# Side-chain replacements in an antibody Fv against a peptidoglycan binding-like domain

The antibody covered a surface of helices and loops on a peptidoglycan binding-like domain-containing protein from Hyphomicrobiaceae. This surface took in an N-terminal loop, a pair of helical tyrosines and the C-terminal helix.

Target: MPCRPGSGPVEVCDGPPIRSNLRRGDNNDQVKTLQCTLKTYYGADLEVDGDFGRGTQAAVRAFQKKNGLSADGVVGNKTLEALL

Starting Fv: VH: QVQLQQSDAELVKPGASVKISCKASGYTYNSFIIHWVKQKPEQGLEWIGYIVSLNDYTKYNEKFKGKATLTADKSSSTAYMQLNSLTSEDSAVYFCKMALLRYWGQGTTLTVSS VL: DIVMTQSQKFMSTSLGNRVSVTCKASQNIDGFVAWFQQKPGQSPKTLIYSASNRISGVPDRFTGSGSGTDFTLTINNVQSEDLAEYFCQQYKSKPLTFGGGTKLEIK

A model of the two together, with the target as the first chain:
């Protein structure tokens, strides 16, 4: 709970490292790490729920546009490189 | 484009404290994460910890708890590392880096000498 | 802590040769390894992440390979500007840990 100071230990975005090829339809802990990274470091308005849905896809596309990448909503190698 | 500028080299006496700064520029997001790394020729590279500017969350390598204190100033996009109770073992080059793998500062050389 | 071991502290080679820098993790790190180049007097520069993915702008003569615990950075067609120290780093878990480094010399 990074939004509530003093709510106990919060290790922001400390889940498994993001792998390439995350996309709409994926549901796993790497998606949680992706969502947390986009939210915490890149300002996306996301829930960190591990479900790569429409909101996560839109956030990835916005990140891609801001970084001069093809905005396909898929976390491929170039997108992952920009995130890391 | 993103640039990390660290404070100048320090020459200090044992027992003193020092505060090293790392200023980010060219960064347009509302939060940043800064990792700190120690480099000694004979001991290589050691990860000290990180700080998240959004909420001041820190995580430390256990080896550096009590030695290093990480802080950040969001308004100036600057992270700080304070090193306490300095000994000759603290003489090293200290790097800040943004994110896990990417942008590195130029390094700050700390020499602890009597 | 995950220990990263680079057993070769020094390597010497000639221009145009192929060299391989090895790195062994004390436990499975699922390919979450990065390779860094540090030229004398400079900050480290990332070459490879995820064991084999080259950072944009890194020459393709640098390749990374391996999985599990055993990882290799291979430099093909060694150039004079490759004179540097090379480090592996795991990022599967905290604390983040580095190999001890391998200094490449060109004779």
């Amino acid at each position: 709970m990074p939004c509530r100071p003093g709510s106990g230990p919060v290790e922001v975005c400390d889940g498994p490292p993001i792998r390439s090829n995350l996309r709409r339809g994926d549901n796993n802990d790497q998606v949680k790490t992706l969502q947390c990274t986009l939210k915490t470091y890149y300002g996306a308005d996301l829930e960190v729920d591990g479900d790569f849905g429409r909101g996560t896809q839109a956030a990835v596309r916005a990140f891609q546009k801001k970084n001069g990448l093809s905005a396909d909503g898929v976390v491929g190698n170039k997108t992952l490189e920009a995130l890391l | 484009q993103v640039q990390l500028q660290q404070s100048d080299a320090e020459l200090v006496k044992p027992g003193a404290s020092v505060k090293i700064s790392c200023k980010a520029s060219g960064y347009t997001y509302n939060s940043f994460i800064i990792h700190w790394v120690k480099q000694k020729p004979e001991q290589g590279l050691e990860w000290i910890g990180y700080i998240v500017s959004l909420n001041d969350y820190t995580k430390y390598n256990e080896k550096f708890k009590g030695k290093a204190t990480l802080t950040a100033d969001k308004s100036s996009s600057t992270a700080y590392m304070q090193l306490n109770s300095l000994t000759s073992e603290d003489s090293a080059v200290y790097f800040c880096k943004m994110a896990l793998l990417r942008y590195w500062g130029q390094g700050t050389t700390l020499t602890v000498s009597s | 802590d995950i220990v990263m071991t680079q057993s070769q502290k020094f390597m010497s080679t000639s221009l145009g040769n192929r060299v391989s820098v090895t790195c062994k993790a004390s436990q499975n790190i699922d390919g979450f390894v990065a390779w860094f180049q540090q030229k004398p007097g400079q900050s480290p520069k990332t070459l490879i992440y995820s064991a084999s993915n080259r950072i944009s702008g890194v020459p393709d003569r640098f390749t990374g390979s391996g999985s599990g615990t055993d990882f290799t950075l291979t430099i093909n067609n060694v150039q004079s500007e490759d004179l540097a120290e090379y480090f592996c780093q795991q990022y599967k878990s905290k604390p983040l840990t580095f190999g001890g480094g391998t200094k490449l010399e060109i004779k």

All structures and effects came from computer modelling, and none was confirmed by experiment. Numbering runs sequentially along each chain, without an antibody scheme. Each variant was made from, and compared with, the best design up to that point, called the working design.

## Heavy p.Ile33Arg + light p.Lys92Leu

Predicted binding was stronger with heavy p.Ile33Arg + light p.Lys92Leu. In CDR-H1, isoleucine had simply rested against target Tyr41. Arginine kept that contact and added hydrogen bonds to Tyr41 and the target Val12 backbone, although heavy Arg102 lost its bond to the target Ala82 backbone. In CDR-L3, both lysine and leucine only grazed target Pro17. Arginine's long, polar side chain offered a plausible explanation, but this variant could not separate the replacements. Both entered the working design.

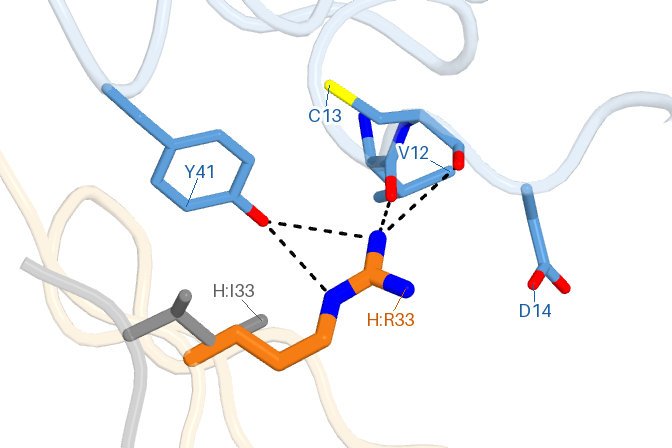
Heavy p.Ile33Arg beside target Val12, Cys13, Asp14 and Tyr41, with the old side chain gray, the new one orange and target residues blue. Each close-up shows one of several predicted models, with close polar atoms joined by dashes; the text counts only contacts that most of the models share.

## Heavy p.Phe32Tyr

The predicted effect of heavy p.Phe32Tyr was positive. Either ring at this CDR-H1 position made only marginal contact with target Tyr41. Neighboring heavy Ser31 gained a hydrogen bond to the target Thr40 backbone, while heavy Tyr57 lost contact with target Val12. Any benefit of the hydroxyl may therefore have been indirect, through the shape of the loop. The replacement was retained.

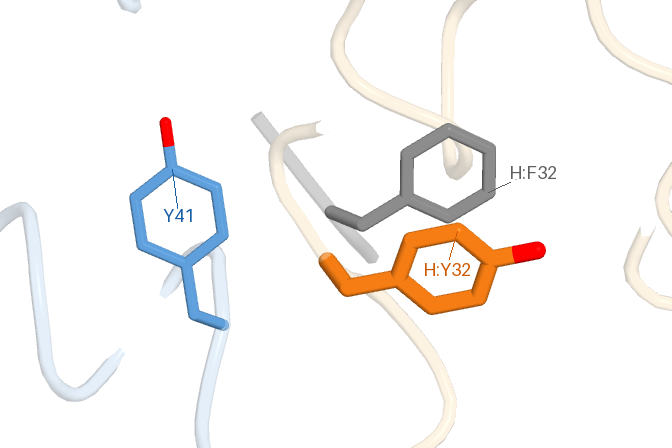
Heavy p.Phe32Tyr with target Tyr41.

## Heavy p.Tyr50Lys

Heavy p.Tyr50Lys left predicted binding about the same. The CDR-H2 tyrosine had lain against target Asp14 and hydrogen-bonded to it. Lysine formed a salt bridge there and bonded to the target Val12 backbone, while heavy Tyr57 traded target Val10 for Val12. However, heavy Arg33 lost the salt bridge it had by then formed with Asp14, suggesting that one cation merely displaced another. Tyrosine was kept.

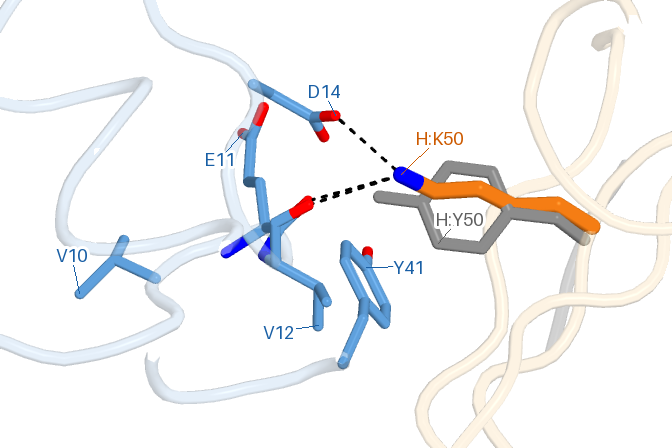
Heavy p.Tyr50Lys with target Val10, Glu11, Val12, Asp14 and Tyr41.

## Heavy p.Ala99Lys

Heavy p.Ala99Lys produced a large predicted gain. The small CDR-H3 alanine had scarcely reached target Leu84. Lysine lay against that leucine and hydrogen-bonded to target Tyr42 and the Ala82 backbone. Heavy Leu100 also came against Leu84, while heavy Arg102 left it and gained a salt bridge with target Glu81. The longer side chain probably filled space that alanine had left open. This variant became the working design.

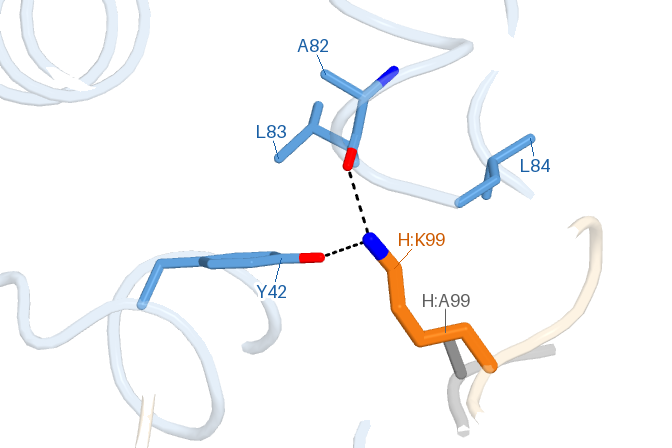
Heavy p.Ala99Lys with target Tyr42, Ala82, Leu83 and Leu84.

## Heavy p.Tyr57Arg

With heavy p.Tyr57Arg, the model showed no appreciable change. Tyrosine in CDR-H2 had covered target Arg4, Val10 and Val12, whereas arginine contacted only Val12. The broader coverage of the N-terminal loop apparently counted for little. The working design kept tyrosine.

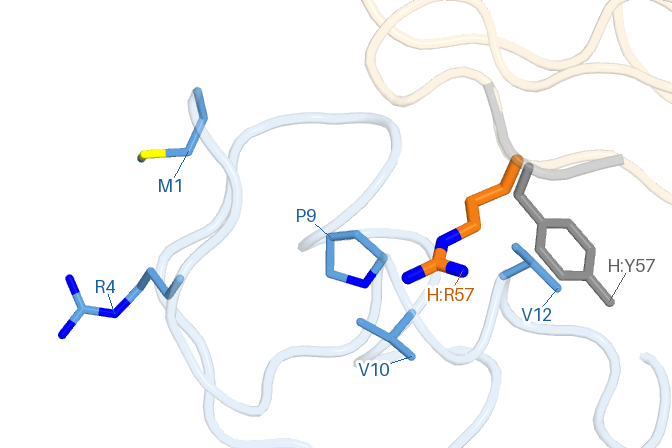
Heavy p.Tyr57Arg with target Met1, Arg4, Pro9, Val10 and Val12.

## Heavy p.Lys99Met

Heavy p.Lys99Met was computed to be roughly neutral. Methionine gave up lysine's hydrogen bonds to target Tyr42 and Ala82 and its contact with Leu84, settling against target Tyr41 instead. The salt bridge from heavy Arg102 to target Glu81 also disappeared. Because an uncharged side chain of similar length did as well, the advantage over alanine probably owed more to reach and bulk than to charge. Lysine remained.

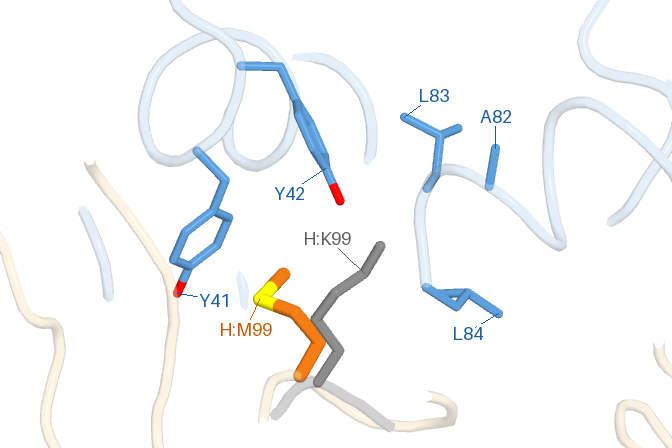
Heavy p.Lys99Met with target Tyr41, Tyr42, Ala82, Leu83 and Leu84.

## Heavy p.Leu100Gly

Predicted binding was weaker after heavy p.Leu100Gly. This CDR-H3 position kept its main-chain hydrogen bond with target Leu84 but lost its nonpolar contact with that residue. A new bond from heavy Arg102 to the target Glu81 backbone did not compensate. Glycine likely left Leu84 less well covered and may have loosened the loop. It was not adopted.

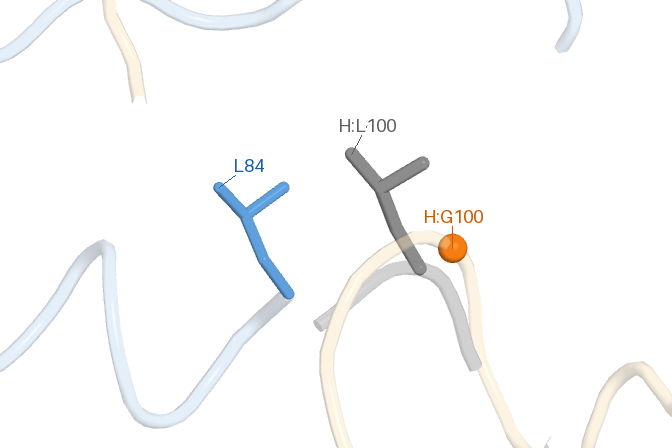
Heavy p.Leu100Gly with target Leu84.

## Light p.Ser56Asp

Light p.Ser56Asp made little difference to predicted binding. The CDR-L2 serine had hydrogen-bonded to target Lys78 and Glu81. Aspartate kept only the bond from its own backbone to Glu81, while heavy Leu101 gained contact with that glutamate. Serine's side-chain bonds thus seemed dispensable, or were offset by the new contact. Serine stayed.

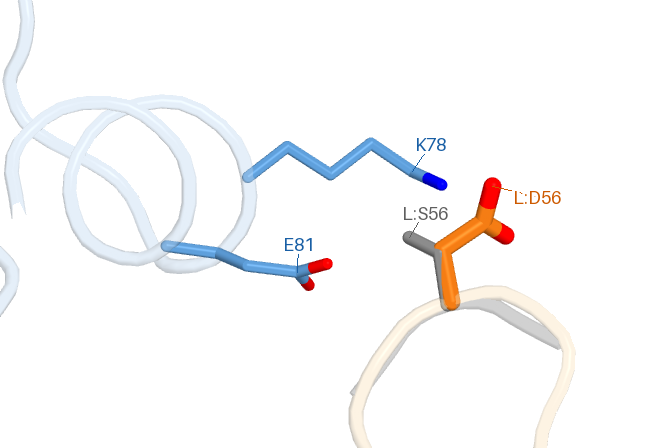
Light p.Ser56Asp with target Lys78 and Glu81.

## Heavy p.Arg33Leu

The variant carrying heavy p.Arg33Leu was less likely to bind, by the model. Leucine still met target Tyr41 but lost arginine's hydrogen bonds to that residue and the Val12 backbone, along with the Asp14 salt bridge. Heavy Leu100 also slipped away from target Leu84. Nonpolar contact alone appeared insufficient here, which supported a role for arginine in the earlier paired replacement. Arginine was kept.

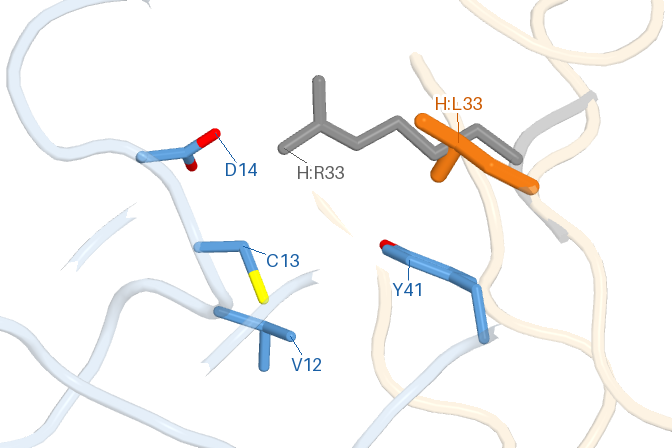
Heavy p.Arg33Leu with target Val12, Cys13, Asp14 and Tyr41.

## Heavy p.Arg33Tyr

Heavy p.Arg33Tyr was computed to be unfavorable. Like leucine, tyrosine retained only the contact with target Tyr41, and heavy Leu100 again lost its side-chain contact with target Leu84. A bulky ring with a hydroxyl did not restore the polar links, suggesting that this site suited arginine's charge and flexible reach. The working design was unchanged.

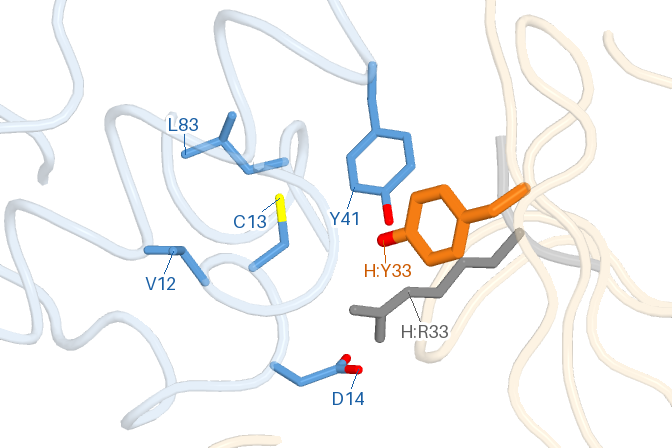
Heavy p.Arg33Tyr with target Val12, Cys13, Asp14, Tyr41 and Leu83.

## Heavy p.Tyr29Lys + light p.Tyr91Leu

A large predicted loss followed heavy p.Tyr29Lys + light p.Tyr91Leu. In CDR-H1, tyrosine had lain against target Tyr42 and Lys66 and hydrogen-bonded to Asn67, whereas lysine found no consistent partner. In CDR-L3, leucine only brushed target Pro17, which tyrosine had covered. Heavy Ser31 also lost its bond to target Thr40, and light framework Tyr49 its contact with target Leu84. Removing rings from separate parts of the interface may have compounded the damage, but their shares were unresolved. Neither replacement was retained.

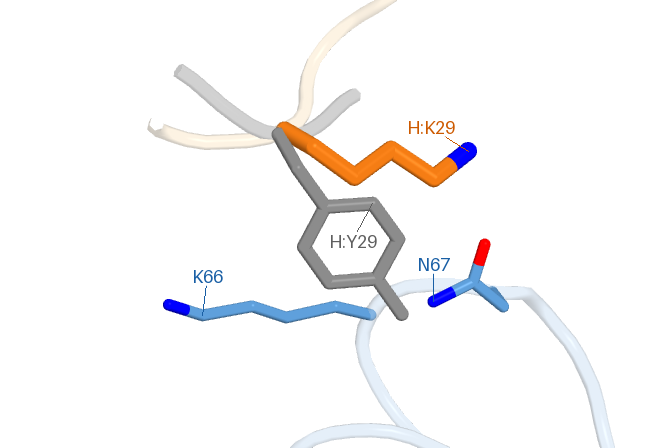
Heavy p.Tyr29Lys with target Lys66 and Asn67, the old binder superimposed on the new pose.

## Light p.Arg54Phe

Predicted binding was essentially unchanged by light p.Arg54Phe. Both residues at this CDR-L2 position made only glancing contact with target Glu81, probably too little for charge or aromaticity to matter. Arginine remained.

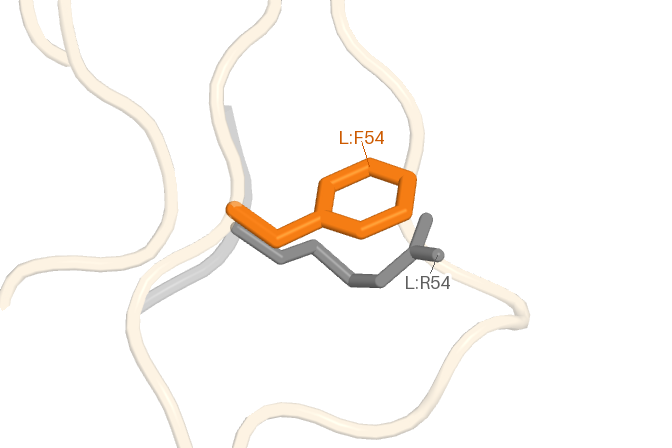
Light p.Arg54Phe, with no target residue near enough to be drawn.

## Heavy p.Ser31Pro

Heavy p.Ser31Pro had a negative predicted effect. Serine in CDR-H1 had touched target Tyr41 and hydrogen-bonded to the Thr40 backbone. Proline lay against both residues but, lacking a hydroxyl or an amide hydrogen, could not donate a bond. That loss, or its constraint on the loop, may explain the result. Serine was kept.

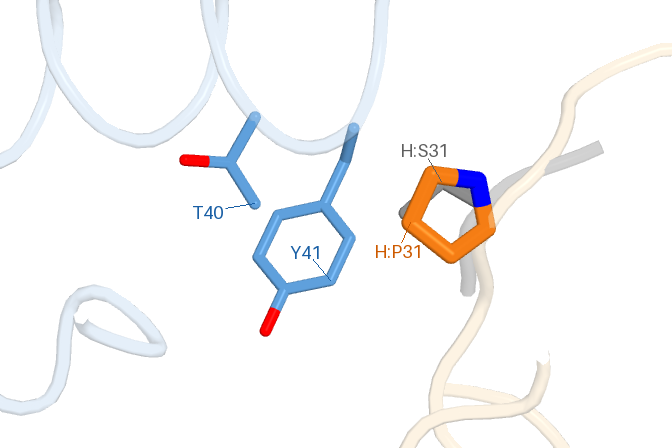
Heavy p.Ser31Pro with target Thr40 and Tyr41.

## Heavy p.Tyr29Phe

The model gave weaker binding for heavy p.Tyr29Phe. Removing the hydroxyl eliminated the bond to target Asn67, and the ring no longer held against target Tyr42 and Lys66. Heavy Leu100 also lost its side-chain contact with target Leu84. The hydroxyl may have anchored the ring in place. Tyrosine stayed.

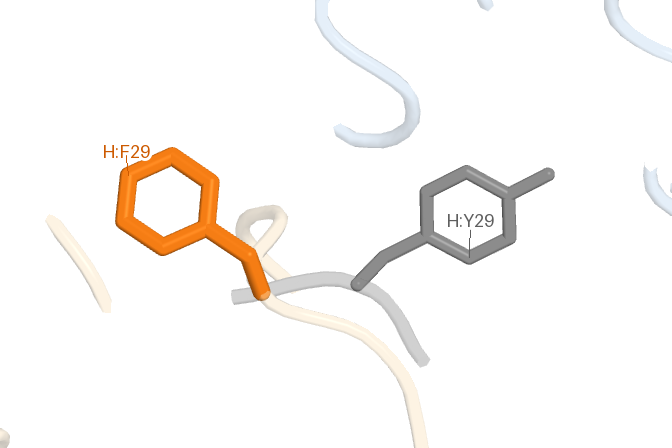
Heavy p.Tyr29Phe, with the old binder superimposed on the new pose and no target residue near enough to be drawn.

## Heavy p.Tyr29Ser

Heavy p.Tyr29Ser resulted in a predicted loss. Serine bonded to the target Tyr41 backbone in place of tyrosine's contacts with Tyr42, Lys66 and Asn67, and heavy Leu100 again eased off target Leu84. Together with phenylalanine, this suggested that the position needed both the ring and the hydroxyl at its tip. Serine was not adopted.

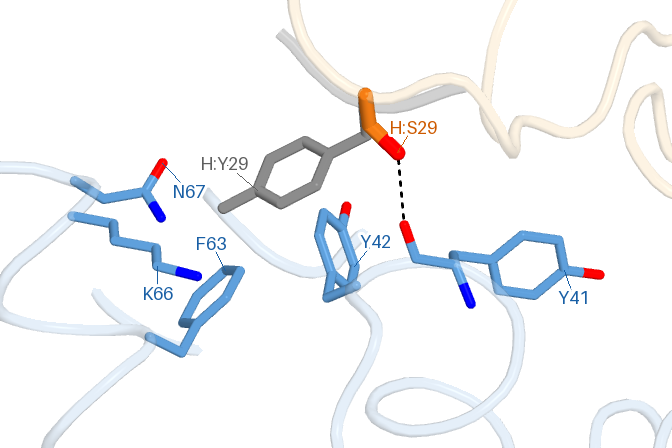
Heavy p.Tyr29Ser with target Tyr41, Tyr42, Phe63, Lys66 and Asn67.

## Heavy p.Tyr27Arg

Predicted binding was far weaker with heavy p.Tyr27Arg. This CDR-H1 tyrosine had only skimmed target Tyr42 in the working design. Arginine reached target Asn67 and bonded to the Lys66 backbone, and the antibody moved on the target. Heavy Ser31 and Tyr50 gained hydrogen bonds to target Tyr41, and heavy Lys59 a salt bridge with target Asp14. However, heavy Arg33 lost its polar links to both residues, and Ser31 its bond to target Thr40. Tyrosine may have supported the loop conformation behind those contacts, and it was kept.

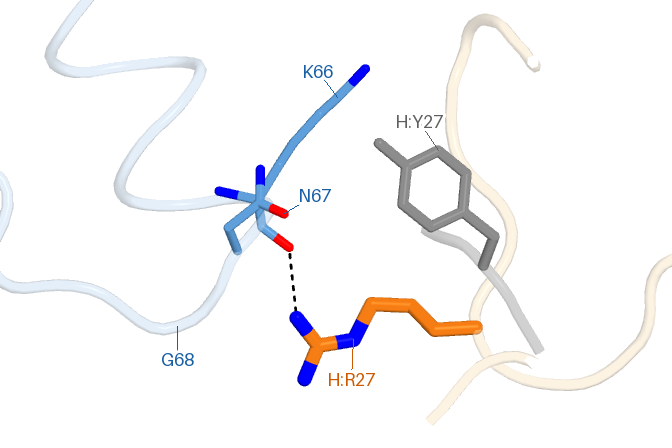
Heavy p.Tyr27Arg with target Lys66, Asn67 and Gly68, the old binder superimposed on the new pose.

## Final design

The best design carried heavy p.Phe32Tyr + p.Ile33Arg + p.Ala99Lys and light p.Lys92Leu. Its predicted binding was far stronger than that of the starting Fv, and the interface was modelled with confidence.

Final Fv: VH: QVQLQQSDAELVKPGASVKISCKASGYTYNSYRIHWVKQKPEQGLEWIGYIVSLNDYTKYNEKFKGKATLTADKSSSTAYMQLNSLTSEDSAVYFCKMKLLRYWGQGTTLTVSS VL: DIVMTQSQKFMSTSLGNRVSVTCKASQNIDGFVAWFQQKPGQSPKTLIYSASNRISGVPDRFTGSGSGTDFTLTINNVQSEDLAEYFCQQYLSKPLTFGGGTKLEIK

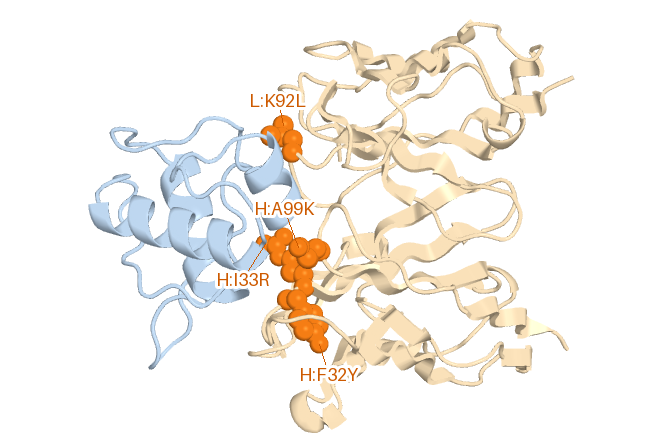
The final complex, with the target pale blue, the binder pale orange and side chains differing from the start as orange spheres.

## What the predictions favored

In CDR-H1, the predictions favored heavy Arg33 linking target Val12, Asp14 and Tyr41, heavy Tyr29 spanning target Tyr42, Lys66 and Asn67, and a hydrogen-bond donor such as serine at heavy 31. Tyrosine was preferred at heavy 27 and 32 despite little direct contact. In CDR-H3, they favored a long side chain at heavy 99, either lysine or methionine, and leucine at heavy 100 against target Leu84. The light chain covered target Pro17, Arg19 and the C-terminal helix, although the individual value of its Tyr91 and Leu92 remained unresolved.

Heavy 50 and 57 and light 54 and 56 tolerated the replacements tried, without predicted benefit. The changes to avoid were leucine or tyrosine at heavy 33, removal of the ring or hydroxyl at heavy 29, proline at heavy 31, glycine at heavy 100 and arginine at heavy 27. New polar contacts brought no predicted gain when they displaced those of heavy Arg33.